Researcher: The site's most distinctive residue is a phenylalanine on a helix lined with acidic side chains. It belongs to glutaredoxin 2 from Exiguobacterium, the target: MMPSKEHTTLTLYSRPGCTLCEEAAFLLDFVLDEFPDWTFEEVNIEEDAALSLRFLYEIPVVMHQSEIWSYGKFETETIRNRLLEKS

The starting antibody Fv, numbered sequentially along each chain, is: VH: EVQLVESGAEVKKPGSSVKVSCMASGGRISDHIISWVRQAPGQGLEWMGGIIPSDGTTNYAQKFQGRVTITADASTSTVYMELSSLRSEDTAVYYCARAFPFRLFSKNPGPLTVWGQGTTVTVSS VL: QSALTQPASLSGSPGQSITISCSGSSSDIGDDNYVSWYQQHPGKAPKLIIYDDSNRLSGVSDRLSGSKSGTTASLTISGLQAEDEADYYCSSNTDNDRYVFGGGTKLTVL

Here is the predicted structure of the unmutated complex.
């Protein structure tokens, strides 16, 4: 049985005008070049009131399934180490 | 790290076509827009068009519409640009470049973050 | 009329600050568009230095900064050094998923 796409998809929670979120998207994309089976999807928290309430002061948030891997300023080594554990 | 490797230099006659390849190594291209940008000798950068390799969606600069065709082969991580009806003004260095991934809040393509080394195409009689 | 306008050349002395302008129509440089800047040394491919109007790419000197006001974007280089001598291009994504470059600015450090 092949693993589902959700096993290798990260979610980046973001919003327009968030400078740290722009940096996180950039850095995450470059980290994933080291892990070609992985991808990420960006979610605009402003389009969902529950997401806004949960993450407004924590974005950018990087999540895998239900686990937060990073919030606030993106830390490349933290994400790389999590990806290595899953490889 | 990701690199874009382009095919070698070409010398072409007016009226012919050229097809330049761009292969990604050490990274991904299926989720990025791959653009083609040319630069004539002593001139500036000129965007020609781009492709999303995963679904083949293309967009071309109006100036090149009808003469340029951009295609992708996802199985080989390679994108191609074909320019037809060549004339001497098409003499240029042709770059492929990988754009930043699709952004929800911005128009695409985004910034061109990774560039190939450039392919010199010379059109002379 | 979709081309972005840059001065063709600028010069400065080592240690000075210089600003390269990039102007366009509201559909090419406006609230809905993000401007990027590229540096190109002779014989080399262009290199992205500034994205999303003002964000520096990792590894780019903090002497370089970008800004945008109205329909004009600016790249400022402070403390000019010899390695800053290059061609500089602004760019913008436009409507219909197209992309345009400015005409380029040759920066000479005297």
């Amino acid at each position: 049985m092949m693993p589902s796409k959700e096993h290798t998809t990260l979610t980046l929670y973001s919003r327009p005008g968030c400078t740290l979120c722009e940096e996180a998207a950039f850095l995450l994309d470059f980290v994933l070049d080291e892990f070609p089976d992985w991808t990420f999807e960006e979610v605009n928290i402003e389009e969902d009131a529950a997401l806004s309430l949960r993450f407004l002061y924590e974005i950018p948030v990087v999540m895998h399934q239900s686990e937060i891997w990073s919030y606030g300023k993106f830390e490349t080594e933290t994400i790389r180490n999590r990806l290595l554990e899953k490889s | 790290e990701v690199q874009l490797v382009e095919s070698g230099a070409e010398v072409k006659k007016p009226g012919s076509s050229v097809k330049v390849s761009c292969m990604a190594s050490g990274g991904r291209i299926s989720d990025h827009i791959i653009s083609w940008v040319r630069q004539a000798p002593g001139q500036g950068l000129e965007w020609m068009g781009g492709i999303i390799p995963s679904d083949g969606t293309t967009n071309y600069a109006q100036k090149f519409q009808g003469r340029v065709t951009i295609t992708a082969d996802a199985s080989t991580s390679t994108v191609y640009m074909e320019l037809s009806s060549l004339r001497s003004e098409d003499t240029a260095v042709y770059y492929c470049a990988r754009a930043f991934p699709f952004r929800l809040f911005s128009k695409n393509p985004g910034p061109l973050t990774v560039w190939g080394q450039g392919t010199t195409v010379t059109v002379s009689s | 009329q979709s081309a972005l306008t840059q001065p063709a050349s600028l010069s400065g002395s080592p240690g000075q600050s210089i600003t390269i302008s990039c102007s366009g129509s509201s559909s090419d440089i406006g609230d809905d568009n993000y401007v990027s800047w590229y540096q190109q040394h002779p014989g080399k491919a262009p290199k992205l230095i500034i994205y999303d109007d003002s964000n520096r790419l990792s590894g780019v000197s903090d002497r370089l900064s970008g800004s945008k006001s109205g329909t004009t974007a600016s790249l400022t280089i402070s403390g000019l050094q010899a390695e800053d001598e290059a061609d500089y291009y602004c760019s913008s994504n436009t409507d219909n998923d197209r992309y345009v470059f400015g005409g380029g600015t040759k920066l000479t450090v005297l």

Modeller: The structures and binding effects here may be plausible, but all are computed, not measured. Initially, VH R28 and R98 pair with target D29 and D33, while VH F100 and VL Y51 rest against target F26.

Researcher: What do VH G26S and I33L do?

Modeller: The variant ranks about level with the parent, the best design so far, which stays. VH G26 only grazes target D33, and neither new residue makes steady contact. VH R103 loses its salt bridge to target E22.

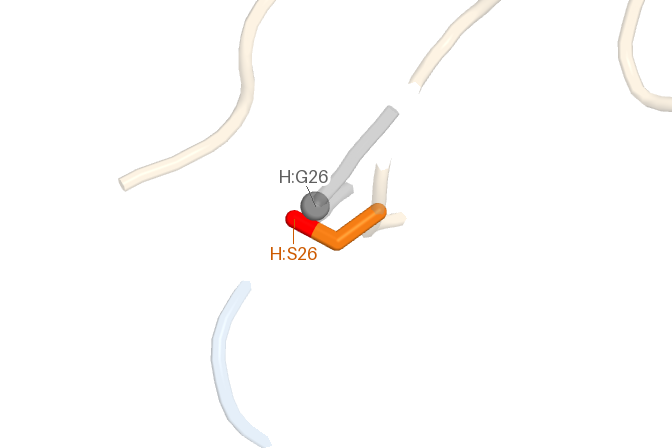
VH G26S, with no target residue near enough to draw; close-ups show old side chains gray, new ones orange and target residues blue. Throughout, dashed lines are the polar contacts of just the one model drawn; the description keeps to bonds found in a majority of the models.

Researcher: How about VH R28F with VL Y51M?

Modeller: It ranks lower and is dropped. No reliable pose emerges, but phenylalanine cannot reproduce the CDR-H1 arginine's salt bridges to target D29 and D33. Removing the VL ring beside target F26 may also matter.

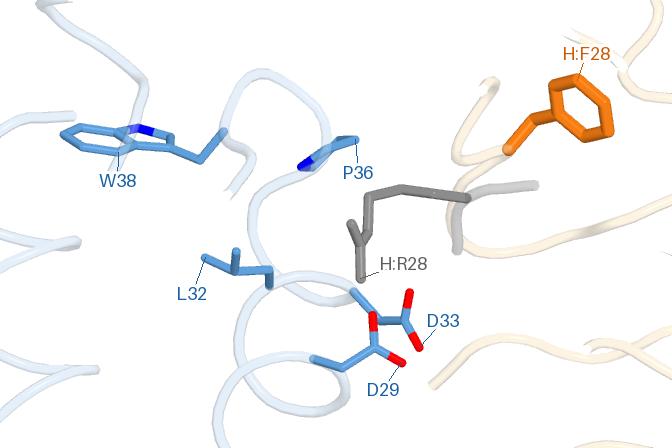
VH R28F on the parent's pose, near target D29, L32, D33 and P36.

Researcher: And VH G26Y with R98K?

Modeller: The rank is essentially unchanged, so the parent stays. Lysine keeps the charge facing target D29 and D33, but the pose is too uncertain to say whether the pairing survives.

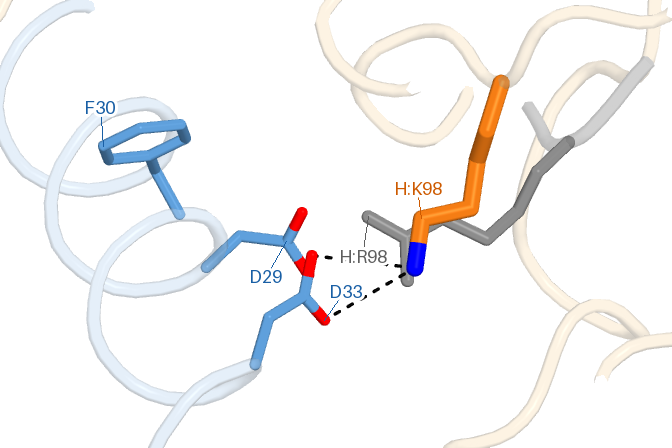
VH R98K near target D29, F30 and D33.

Researcher: What about R98Y and F105M, both in CDR-H3?

Modeller: The pair is computed to be unfavorable and is discarded. It removes a charge partnering target D29 and D33, and a ring lying against target S14, R15, P16 and N44. Either could matter; the new pose is unclear.

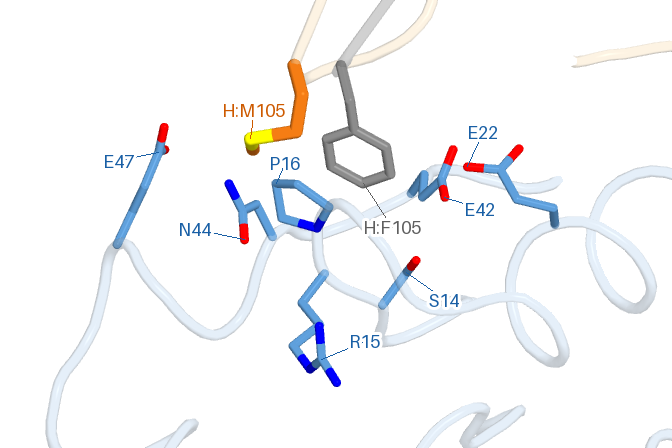
VH F105M on the parent's pose, near target S14, R15, P16 and N44.

Researcher: Suppose we combine VH L112M and VL Y51K?

Modeller: That ranks higher and becomes the parent. The framework lysine still lies against target F26 and adds a salt bridge to E23, plausibly suiting this acidic helix. VL Y34 gains a hydrogen bond to target E22, while VH R98 lets go of D29. VH 112 makes no steady contact either way, though its contribution cannot be excluded.

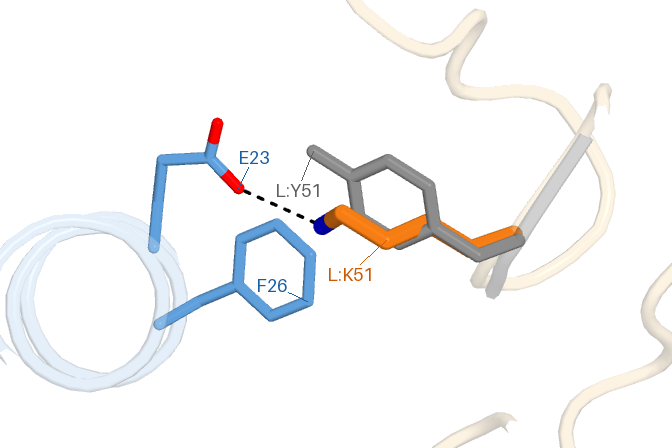
VL Y51K beside target E23 and F26, with the old binder laid onto the new pose.

Researcher: How do VH R98S and VL N55S fare?

Modeller: They rank far lower and are dropped, with no dependable pose. VL N55 only brushes target E23, so I suspect the loss of VH R98's salt bridge to D33.

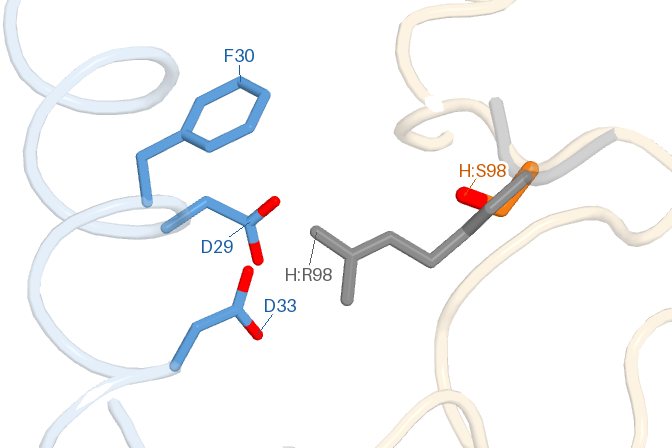
VH R98S on the parent's pose, near target D29, F30 and D33.

Researcher: What if VH G26S comes with P101K?

Modeller: The combination is computed to be strongly favorable, and both swaps carry forward. Their own contacts don't explain it: VH S26 grazes target P36, and position 101 has no steady partner before or after. Nearby, VH F102 now meets target E22 and A25, and the VH R103 backbone hydrogen-bonds to E42. Replacing proline may let CDR-H3 settle differently.

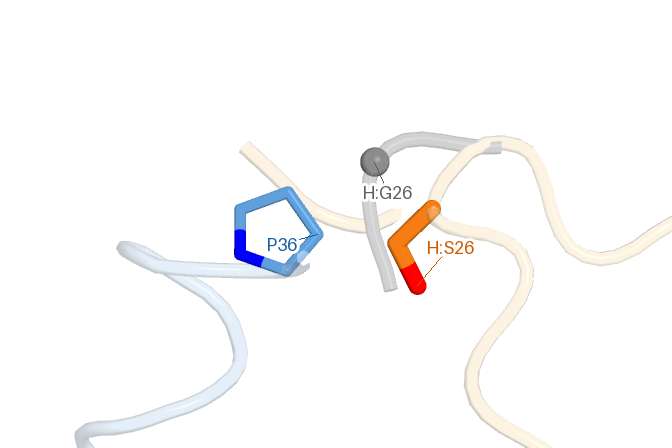
VH G26S near target P36, with the old binder laid onto the new pose.

Researcher: And VH R98K together with F105D?

Modeller: This variant ranks far lower, so the parent stands. Lysine keeps the salt bridge to target D33, but aspartate gives up the ring's packing on P16 and E22. Placing a negative charge near that glutamate is the likelier problem.

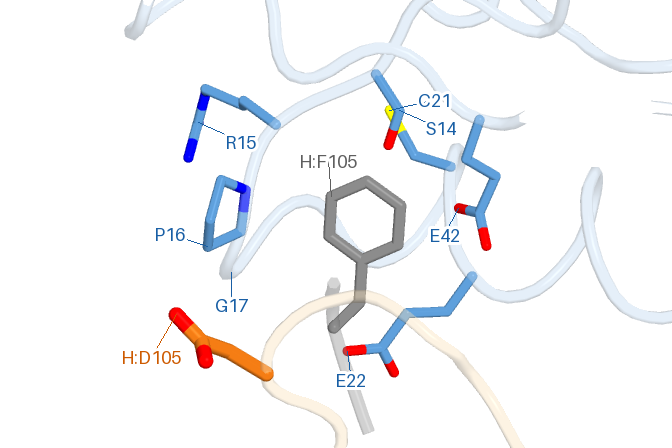
VH F105D near target P16, C21 and E22.

Researcher: What happens with VH R28I and VL N55K?

Modeller: They are computed to be strongly unfavorable and are not kept. The pose changes: isoleucine lies against target D37, W38 and T39, abandoning the arginine's bridges to D29 and D33. The VL lysine merely skims target F30. The arginine may help hold the original orientation.

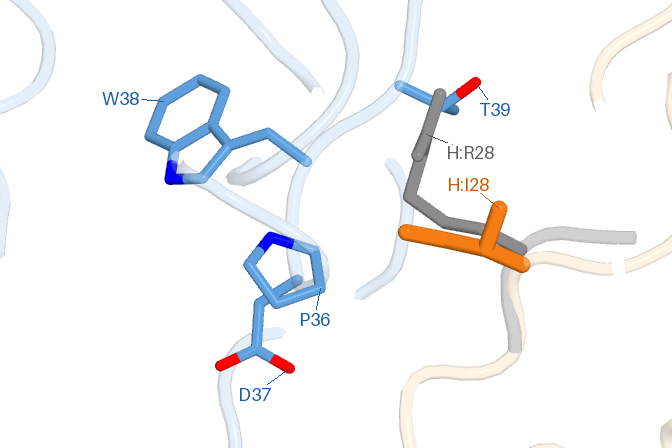
VH R28I near target P36, D37, W38 and T39, with the old binder laid onto the new pose.

Researcher: How about VH F100I and T113S?

Modeller: The variant ranks lower and is set aside. Isoleucine still touches target A25 and D29, but trades F40 for F26. Serine, like threonine, touches target F26. Smaller side chains may fill this surface less well.

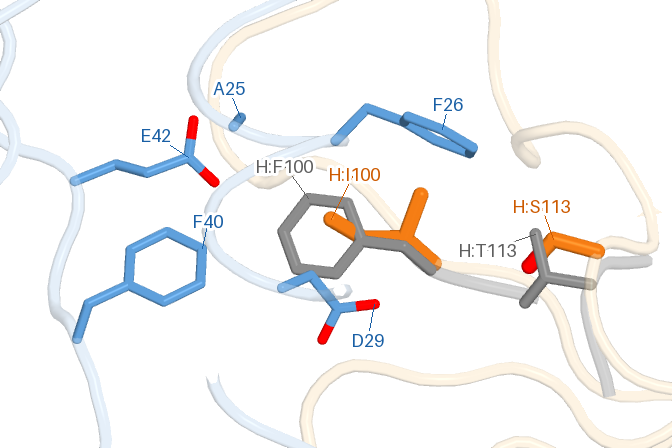
VH F100I and T113S near target A25, F26, D29 and F40.

Researcher: What of VH F102Y with VL K51L?

Modeller: It ranks far below the parent, which stays. Tyrosine gains a hydrogen bond to target S14 but leaves F26, and VH R103 loses hold of target E42. Leucine packs against target F26 and L27 but cannot pair with E23. Either swap could be responsible.

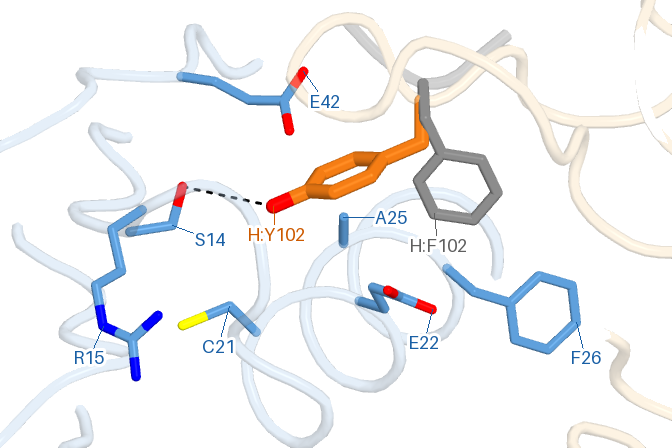
VH F102Y near target S14, E22, A25, F26 and E42.

Researcher: And VH H32Y with F100H?

Modeller: These are computed to be markedly unfavorable and are dropped. Without a trustworthy pose, I can only note what they disturb: H32's hydrogen bond to target D29, and F100's hydrophobic contact with target A25 and F40.

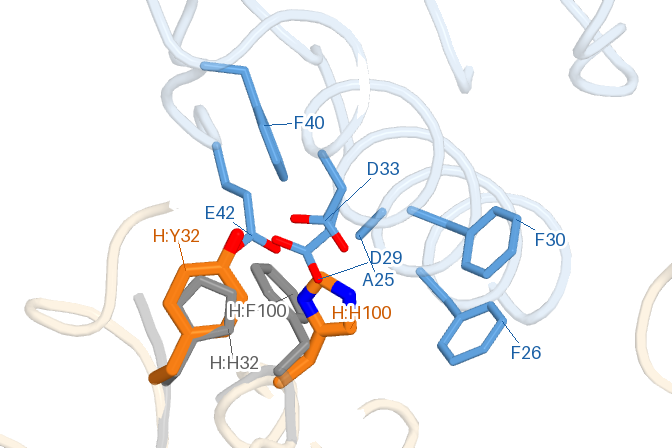
VH F100H and H32Y on the parent's pose, near target A25, D29 and F40.

Researcher: What do VL K51Y and N96D give?

Modeller: Roughly the same rank, leaving the parent in place. Tyrosine replaces the salt bridge to target E23 with a hydrogen bond and covers F26 and L27, suggesting a charge is optional here. VL 96, in CDR-L3, has no steady contact either way.

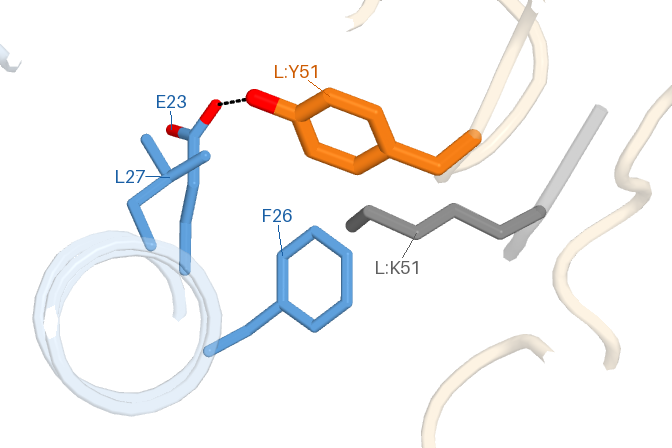
VL K51Y near target E23, F26 and L27.

Researcher: How does VH F100Y with F105H compare?

Modeller: It ranks higher and takes over as parent. Tyrosine keeps a ring against target D29 and F40 and adds a hydrogen bond to E42. Histidine shifts from target P16 to C21 while staying on E22. Polar rings may suit these glutamates, though neither swap can be credited alone.

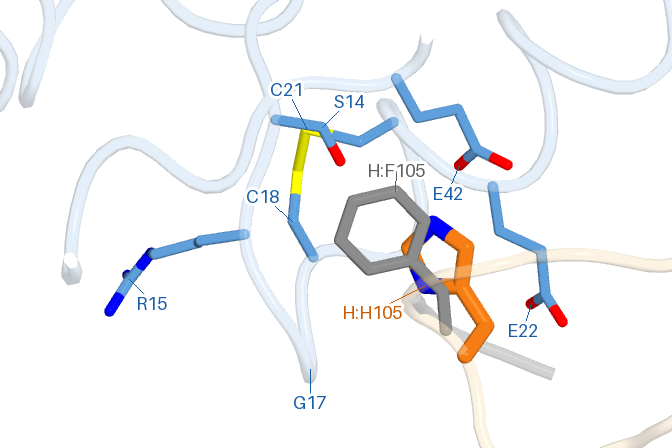
VH F105H near target C18, C21 and E22.

Researcher: What about VH R28M and L104N?

Modeller: The variant ranks much lower and is discarded. Its pose is uncertain, but methionine lacks the charge for target D29 and D33, and polar asparagine replaces a leucine nestled against target S14, E42 and N44.

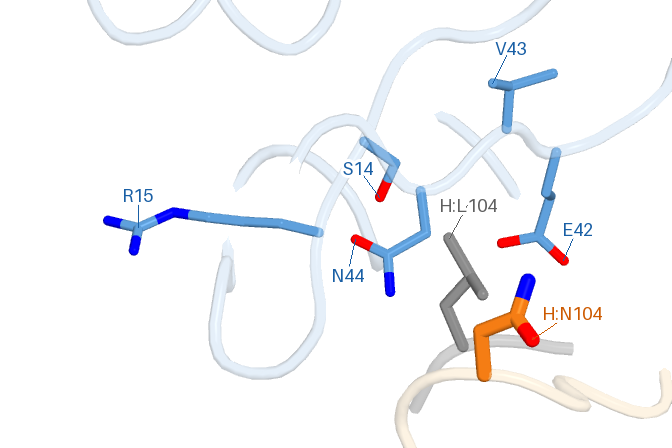
VH L104N on the parent's pose, near target S14, E42 and N44.

Researcher: And VH R98S with VL D52L?

Modeller: That is computed to be strongly unfavorable, so the parent stays. Serine loses the bridge to target D33. Leucine removes a like charge beside target E23, but VL K51's bridge to that glutamate disappears too.

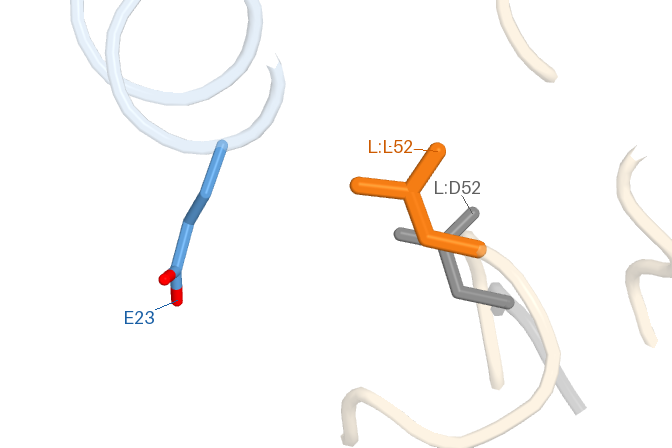
VL D52L beside target E23.

Researcher: Which design is best overall?

Modeller: The one carrying VH G26S, F100Y, P101K, F105H and L112M with VL Y51K. It ranks far higher than the start and has a confidently predicted interface: VH: EVQLVESGAEVKKPGSSVKVSCMASSGRISDHIISWVRQAPGQGLEWMGGIIPSDGTTNYAQKFQGRVTITADASTSTVYMELSSLRSEDTAVYYCARAYKFRLHSKNPGPMTVWGQGTTVTVSS VL: QSALTQPASLSGSPGQSITISCSGSSSDIGDDNYVSWYQQHPGKAPKLIIKDDSNRLSGVSDRLSGSKSGTTASLTISGLQAEDEADYYCSSNTDNDRYVFGGGTKLTVL

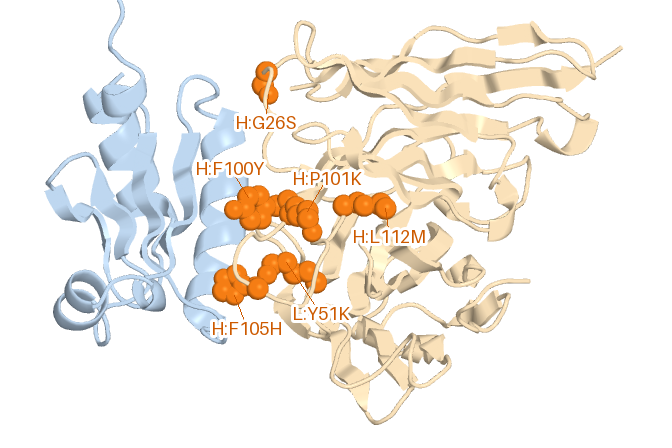
The final complex, with the target pale blue, the binder pale orange and the changed side chains as orange spheres.

Researcher: So what does this target want?

Modeller: The predictions favor positive charge facing target D29 and D33: arginine at VH 28, and arginine or perhaps lysine at VH 98, with VH H32 hydrogen-bonding to D29. They favor covering target F26 with VH F102 and neighboring residues, including lysine or tyrosine at VL 51, which also engage target E23. Along CDR-H3, the preferred set is tyrosine at 100 reaching target E42, lysine at 101, leucine at 104 against the target's strands, and histidine at 105 beside E22.

They argue against uncharged residues at VH 28 or 98, an acid at VH 105, and smaller side chains at VH 100. Since every swap comes paired with another, these single-position preferences remain inferences.